Interviewer: What chemical problem does this site pose for a binder?

Designer: The target, a DUF4388 domain-containing protein from an Acidobacteriota bacterium, presents hydrophobic strand residues beside loops that mix aromatic and charged side chains. Our 94-residue minibinder has to cover the greasy patches while satisfying the polar groups around them. All structures and outcomes here are computed predictions, untested by experiment.

Interviewer: The target sequence is: MELTPAQAAVLERFLKAGFKFVTLEHVERYLAIEKDGFVALLDPSDGRLNLFGQAGYRMGRGIGMLVESRAGKSFVWKSESVPATPQLVAAYEEFKAEVRGLLQPSRQ

The starting binder is: MKTIKQKLKEYLKKYKGLDIKAIIDFLKENGFTLIEEKEYSPDESTYGFKNKDGDSVLILYTSDSLYFALDGFNVYVEKDPEEPHKAFFSDDDQ

Here is the predicted structure of the unmutated complex.
Amino acid sequence: MELTPAQAAVLERFLKAGFKFVTLEHVERYLAIEKDGFVALLDPSDGRLNLFGQAGYRMGRGIGMLVESRAGKSFVWKSESVPATPQLVAAYEEFKAEVRGLLQPSRQ
Amino acid sequence: MKTIKQKLKEYLKKYKGLDIKAIIDFLKENGFTLIEEKEYSPDESTYGFKNKDGDSVLILYTSDSLYFALDGFNVYVEKDPEEPHKAFFSDDDQ
């Protein structure tokens, strides 16, 4: 493992919180973590772990991005979309908040 | 003063054809440094950007769409061979 001790400590917090590592298409530079169908990308390049881009919804090996159109909100990856019901959006927001909480330095 | 997110929204609304090179240039003009560019095929590429403030942008370019993600802000742009490009926005501001 090429992870620093600081990175390993953060990842252990994610694992204890029920996250797992996943492999996603076209984002190999980042560590991808998943919980409850949602995914986030973590950038390890500076010896820490930083959130990169925006969290999404796992769609096979793809990362579906939450977007809004005339038809409403959906998670979209290539030709696939999943309607983002209010319940799914609420779960997505909870996921994002948990990820940010586990990344905060003040928990060291 | 306009945030980076507001500038991006305005840019994407004005831009009818999404040329990935133009988007890259726009981000560079607005303080982002390209940190990743990887081509998986002529029609599938990933671009990653960071600025000095720690904001990050991920672009997932595909044959029929472009996905653009900034912390708290997503953009999906659909390419339709018979229609102008469309931009759909999603952000965390409720």

Each mutant is compared with the parent, the best design so far. Will the target be bound less tightly after the binder mutations Tyr40Gln/Glu44Gly?

Designer: Yes, less tightly, by prediction, so the parent stays. Binder Tyr40 lies against target His26 and hydrogen-bonds to Glu28, while binder Glu44 bonds to target His26 and Lys78. The mutant cannot be placed reliably, but losing a ring and a carboxylate plausibly costs those contacts.

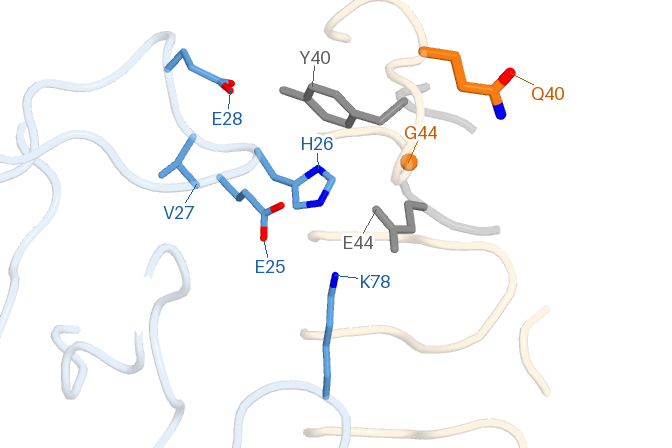
Tyr40Gln/Glu44Gly near target His26, Glu28 and Lys78, with old side chains gray, new ones orange and target residues blue. In every panel, a dashed line is a polar contact in that particular model; some don't hold up in repeat predictions, and the text doesn't count them.

Interviewer: Is Tyr40Ser/Ser56Trp a gain-of-affinity change?

Designer: No, it reduces predicted affinity and is dropped. The binder loses the Tyr40 ring again, and its small Ser56, which touches target Phe52 and bonds to the Gly53 backbone, becomes very bulky. Crowding is possible, but the binding geometry is uncertain and either mutation could be responsible.

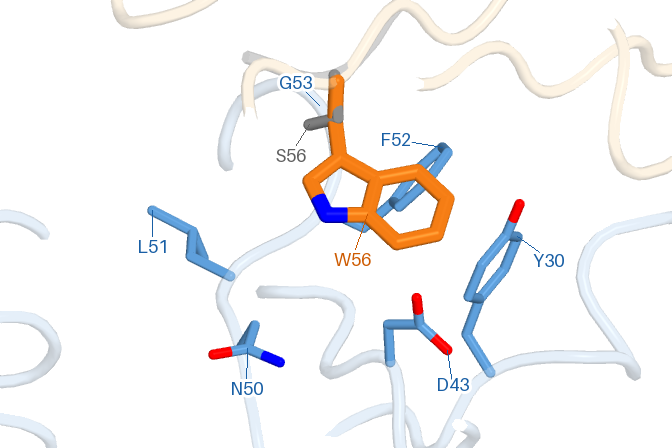
Ser56Trp overlaid on the parent's pose, near target Tyr30, Asp43, Phe52 and Gly53.

Interviewer: Does Gly48Phe impair binding?

Designer: No, it improves predicted binding and becomes the parent. Glycine in the binder's second strand only grazes target Tyr30 and Phe52, whereas phenylalanine rests against target Arg29, probably filling a gap. The binder also shifts: its Glu36 gains a salt bridge to target Arg29, and its Leu60 and Ala69 reach target His26 and Phe52. Some contacts go, including the salt bridge from binder Lys50 to target Asp43.

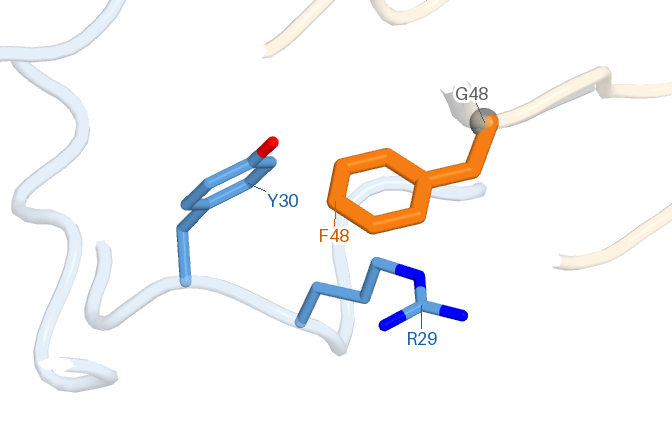
Gly48Phe near target Arg29 and Tyr30, with the old binder overlaid on the new pose.

Interviewer: How would Leu70Asn/Phe73Val change engagement with the target?

Designer: It weakens modelled engagement, so neither is kept. Leu70, in the binder's fourth strand, shares a backbone hydrogen bond with target Gly53, which disappears with asparagine. Binder position 73 stays marginal to the interface. Asparagine is a poor strand former and may loosen the pairing, though its effect is not isolated.

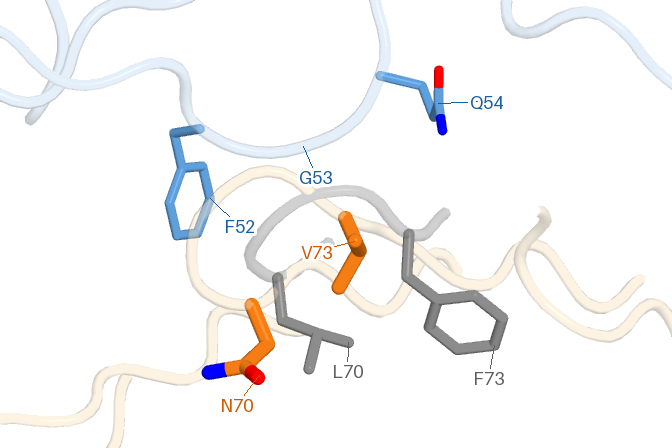
Leu70Asn/Phe73Val beside target Phe52, Gly53 and Gln54.

Interviewer: Describe the change in predicted affinity from Ser56Gln/Phe88Tyr.

Designer: Predicted affinity rises, and both carry forward. In the parent, binder Ser56 only brushes target Phe52. Glutamine lies against that ring and hydrogen-bonds to target Tyr30, Asp43 and Ser45. Binder position 88 contacts target Val67 either way, so glutamine's reach is the likelier explanation, although the two change together.

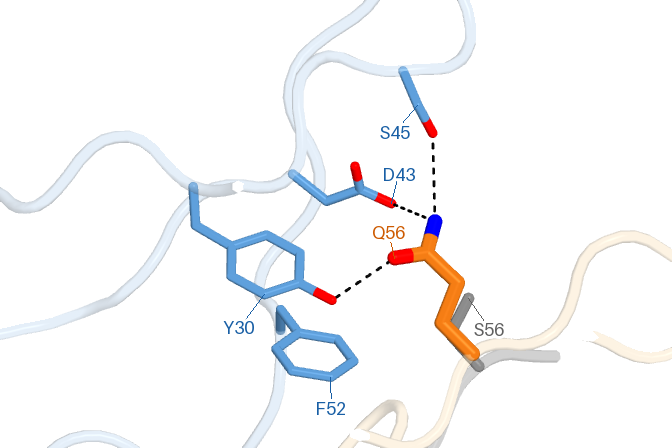
Ser56Gln among target Tyr30, Asp43, Ser45 and Phe52.

Interviewer: Does Ala69Ile/Asp93Glu improve binding?

Designer: Yes, in the prediction, and this is the new parent. Binder position 69 meets target Phe52 before and after, and the larger isoleucine may cover the ring better. Binder loop position 93 has no lasting contact in either form, but its contribution cannot be excluded.

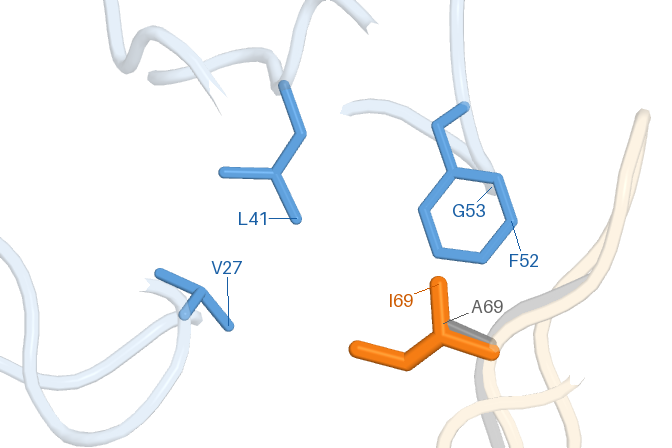
Ala69Ile near target Val27, Leu41, Phe52 and Gly53.

Interviewer: Will the target be held less tightly after Thr62Asp/Phe73Leu/Asp92Tyr?

Designer: Yes, a looser hold is predicted, and the parent stands. On the binder, Asp62 only just reaches target Lys78, Leu73 remains peripheral, and Tyr92 gains contact with target Arg100. Target Gln54 trades packing with binder Ser90 for a backbone hydrogen bond involving binder Asp91. These mixed changes identify no single cause.

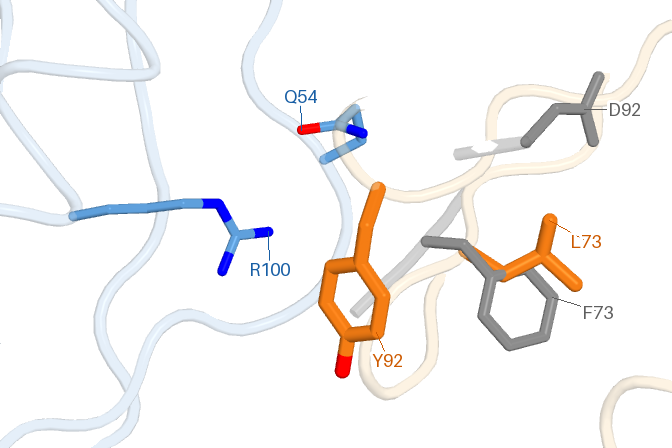
Asp92Tyr and Phe73Leu near target Gln54 and Arg100, with the old binder overlaid on the new pose.

Interviewer: Is Ser63Lys a gain-of-affinity substitution?

Designer: No, computed affinity is about the same, and serine stays. Neither side chain in this binder loop settles against the target, so the added charge apparently finds no partner.

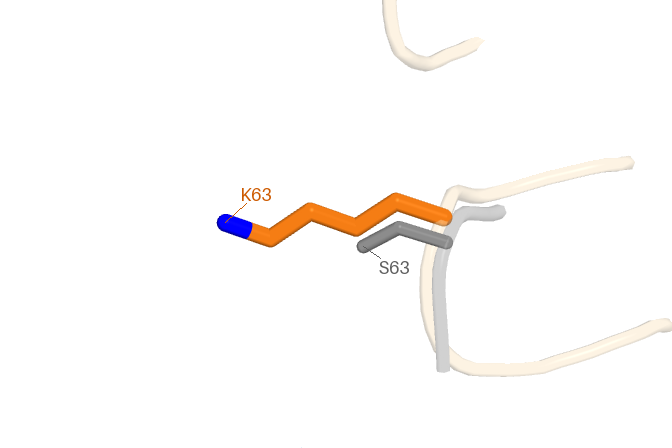
Ser63Lys, with no target residue close enough to draw.

Interviewer: Does Glu44Ala/Tyr76Arg impair binding?

Designer: Yes, predicted binding is severely impaired, and the mutant is discarded. In the parent, binder Glu44 holds target His26 and Lys78, and binder Tyr76 covers target Met65 and Val76. No dependable arrangement emerges for the mutant. Removing a salt bridge while putting a charge over hydrophobic residues could hurt at both places.

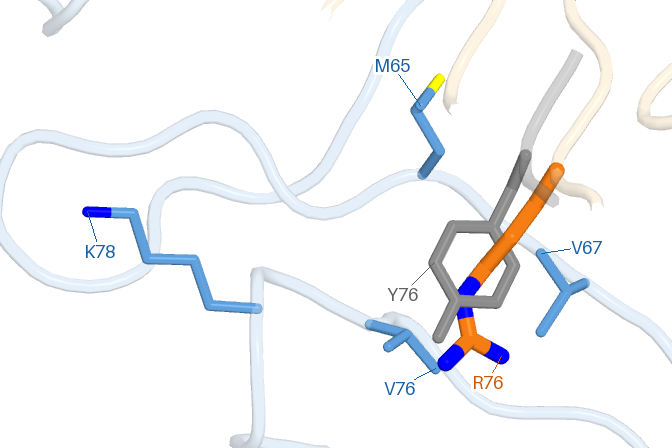
Tyr76Arg near target Met65, Val67, Val76 and Lys78.

Interviewer: How would Tyr40Ser/Tyr67Glu/Asn74Lys alter engagement?

Designer: It greatly weakens predicted engagement, so the parent remains. Binder position 40 loses its hydrogen bond to target Glu28 and most contact with His26. Binder Tyr67 lies against target Trp77 and bonds to the Lys78 backbone, whereas glutamate scarcely meets Trp77. Binder Lys74 keeps target Met65 and finds the Ile63 backbone, but gives up asparagine's contacts with Gly53 and Gln54. A new salt bridge from binder Glu93 to target Lys96 does not compensate, perhaps because so much aromatic packing is gone.

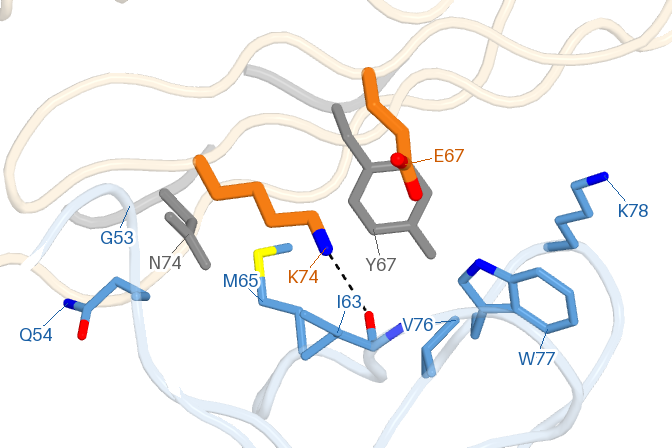
Asn74Lys and Tyr67Glu near target Gln54, Ile63, Met65, Trp77 and Lys78.

Interviewer: What happens to predicted affinity with Leu60Ile/Thr62Asp/Leu66Ile?

Designer: It rises, and all three join the parent. In the binder's third strand, Asp62 forms a salt bridge with target Lys78, where threonine has no regular partner. Binder Ile60 keeps target His26 but loses Trp77, and binder position 66 stays off the interface. The charge pair may help, but Thr62Asp also appears in an earlier losing mutant, so context seems to matter.

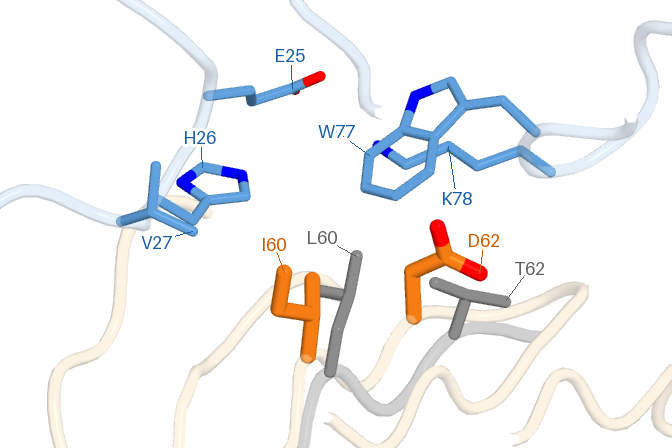
Leu60Ile and Thr62Asp near target His26, Trp77 and Lys78.

Interviewer: Does Gln56Trp/Ile60Tyr/Leu70Phe improve binding?

Designer: No, it makes predicted binding far worse and is rejected. The parent's Gln56 bonds to target Tyr30 and Asp43, its Ile60 meets target His26, and its Leu70 pairs with target Gly53. Three larger aromatics may overcrowd this face, although the mutant's placement is too uncertain to show it.

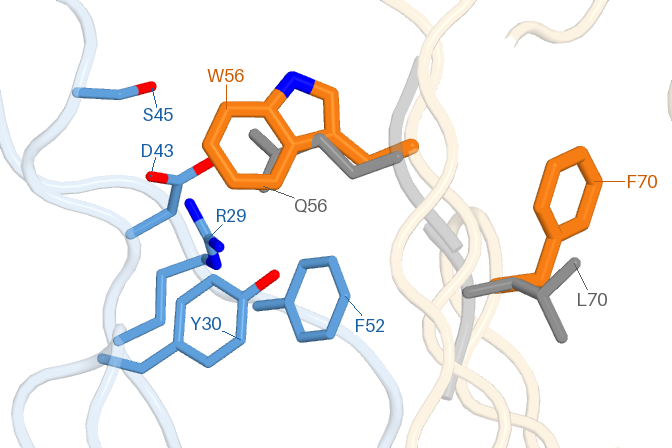
Gln56Trp and Leu70Phe near target Tyr30, Asp43, Ser45 and Phe52.

Interviewer: Will the target be bound less tightly after Phe73Leu/Val75Tyr/Gln94Val?

Designer: Yes, weaker binding is expected, and none is kept. Before and after, binder position 73 skims target Gly53 and Gln54, binder position 75 skims target Met65, and binder position 94 has no stable partner. The contacts do not explain the decline.

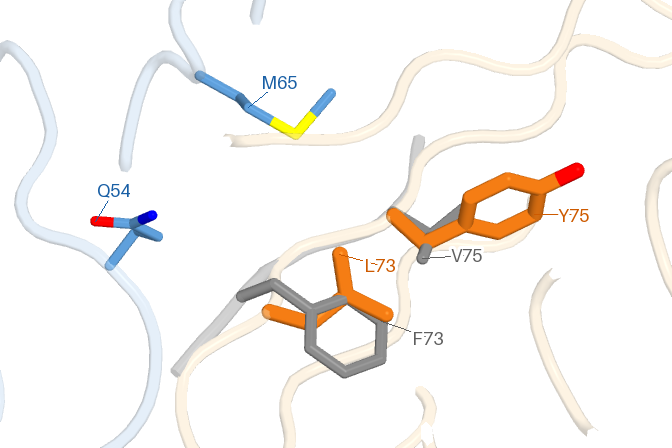
Phe73Leu and Val75Tyr beside target Gln54 and Met65.

Interviewer: Is Gly17Ile/Tyr61Asp/His85Pro a gain-of-affinity combination?

Designer: Yes, predicted affinity improves, making it the parent. None of these positions contacts the target consistently, before or after, but binder Asp64 now settles against target Lys78 and Ser79. An indirect effect on the binder's shape is plausible, with no single mutation to credit.

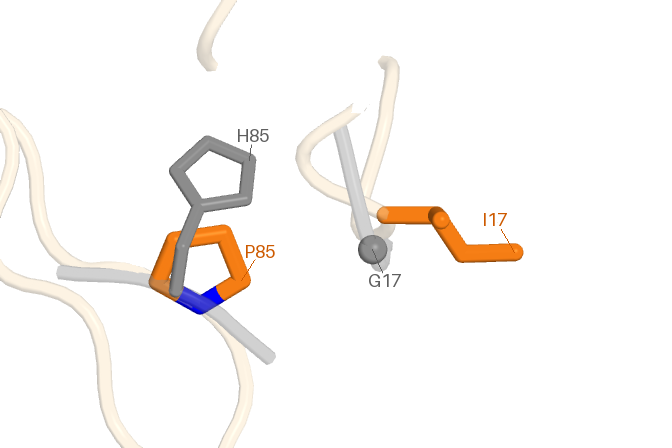
Gly17Ile and His85Pro, with no target residue near enough to show.

Interviewer: Does Phe48Asp/Leu70His impair binding?

Designer: Yes, modelled binding is impaired, and the parent is retained. Binder Asp48 still touches target Arg29 and adds a salt bridge to it, while binder His70 keeps the backbone bond to target Gly53. Packing even appears elsewhere, on target Phe52 and Trp77, so the contacts leave the loss unexplained. Giving up two hydrophobic side chains may cost more than a charge pair returns.

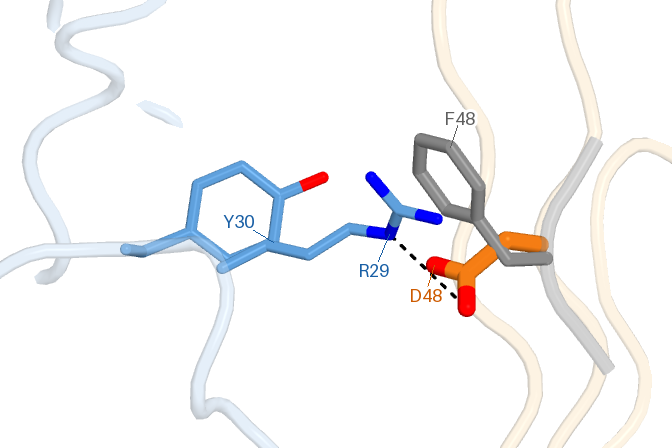
Phe48Asp beside target Arg29 and Tyr30.

Interviewer: How would Asp92Tyr alone change engagement?

Designer: It weakens predicted engagement, so aspartate stays. Binder Asp92 has no persistent contact in the parent, and tyrosine only brushes target Gln54 and Arg100. The ring may simply be poorly buried in this loop, but the contacts give no clear reason.

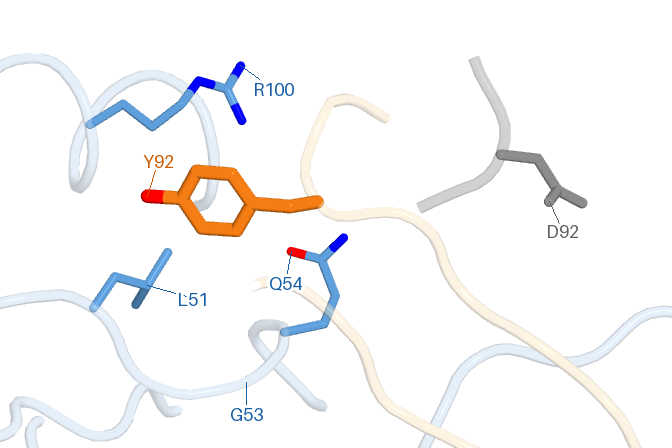
Asp92Tyr near target Gln54 and Arg100, with the old binder overlaid on the new pose.

Interviewer: Which design is best overall?

Designer: The one carrying Gly17Ile/Gly48Phe/Ser56Gln/Leu60Ile/Tyr61Asp/Thr62Asp/Leu66Ile/Ala69Ile/His85Pro/Phe88Tyr/Asp93Glu. It is predicted to bind far better than the starting binder, with a confidently modelled interface.

Its sequence is: MKTIKQKLKEYLKKYKILDIKAIIDFLKENGFTLIEEKEYSPDESTYFFKNKDGDQVLIIDDSDSIYFILDGFNVYVEKDPEEPPKAYFSDDEQ

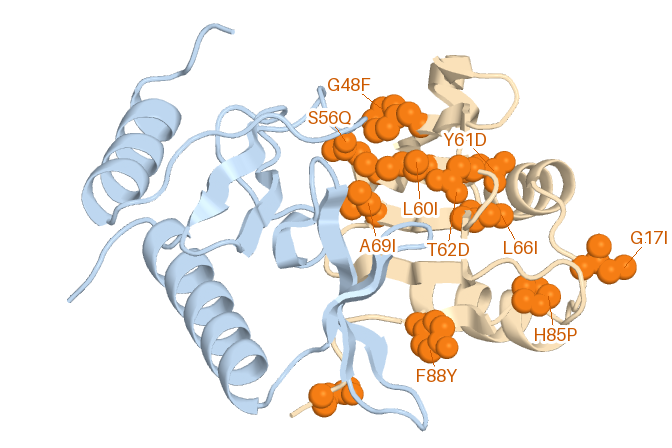
The whole final complex, with the target pale blue, the binder pale orange and side chains that differ from the start as orange spheres.

Interviewer: What does this target want from a binder?

Designer: The predictions favor a sheet that combines hydrophobic cover with well-placed polar groups. The clearest single gain is binder Phe48 against target Arg29. Evidence elsewhere comes from contacts and combined mutations. It favors aromatics at binder positions 40, 67, 76 and 88, over target His26, Trp77, Met65 and Val67, and aliphatic side chains at binder positions 60 and 69, against target His26 and Phe52.

For polar contacts, the predictions favor binder Gln56 reaching target Tyr30 and Asp43, and binder Leu70 and Asn74 bonding to the target backbone at Gly53 and Gln54. Acids suit binder position 36, facing target Arg29, and positions 44 and 62, facing target Lys78.

They disfavor mutants that replace the binder's interface aromatics with small or charged residues, remove its Glu44, or put tryptophan at 56 or tyrosine at 92. Every mutant altering binder Leu70 or Phe73 also fares worse, though neither is changed alone.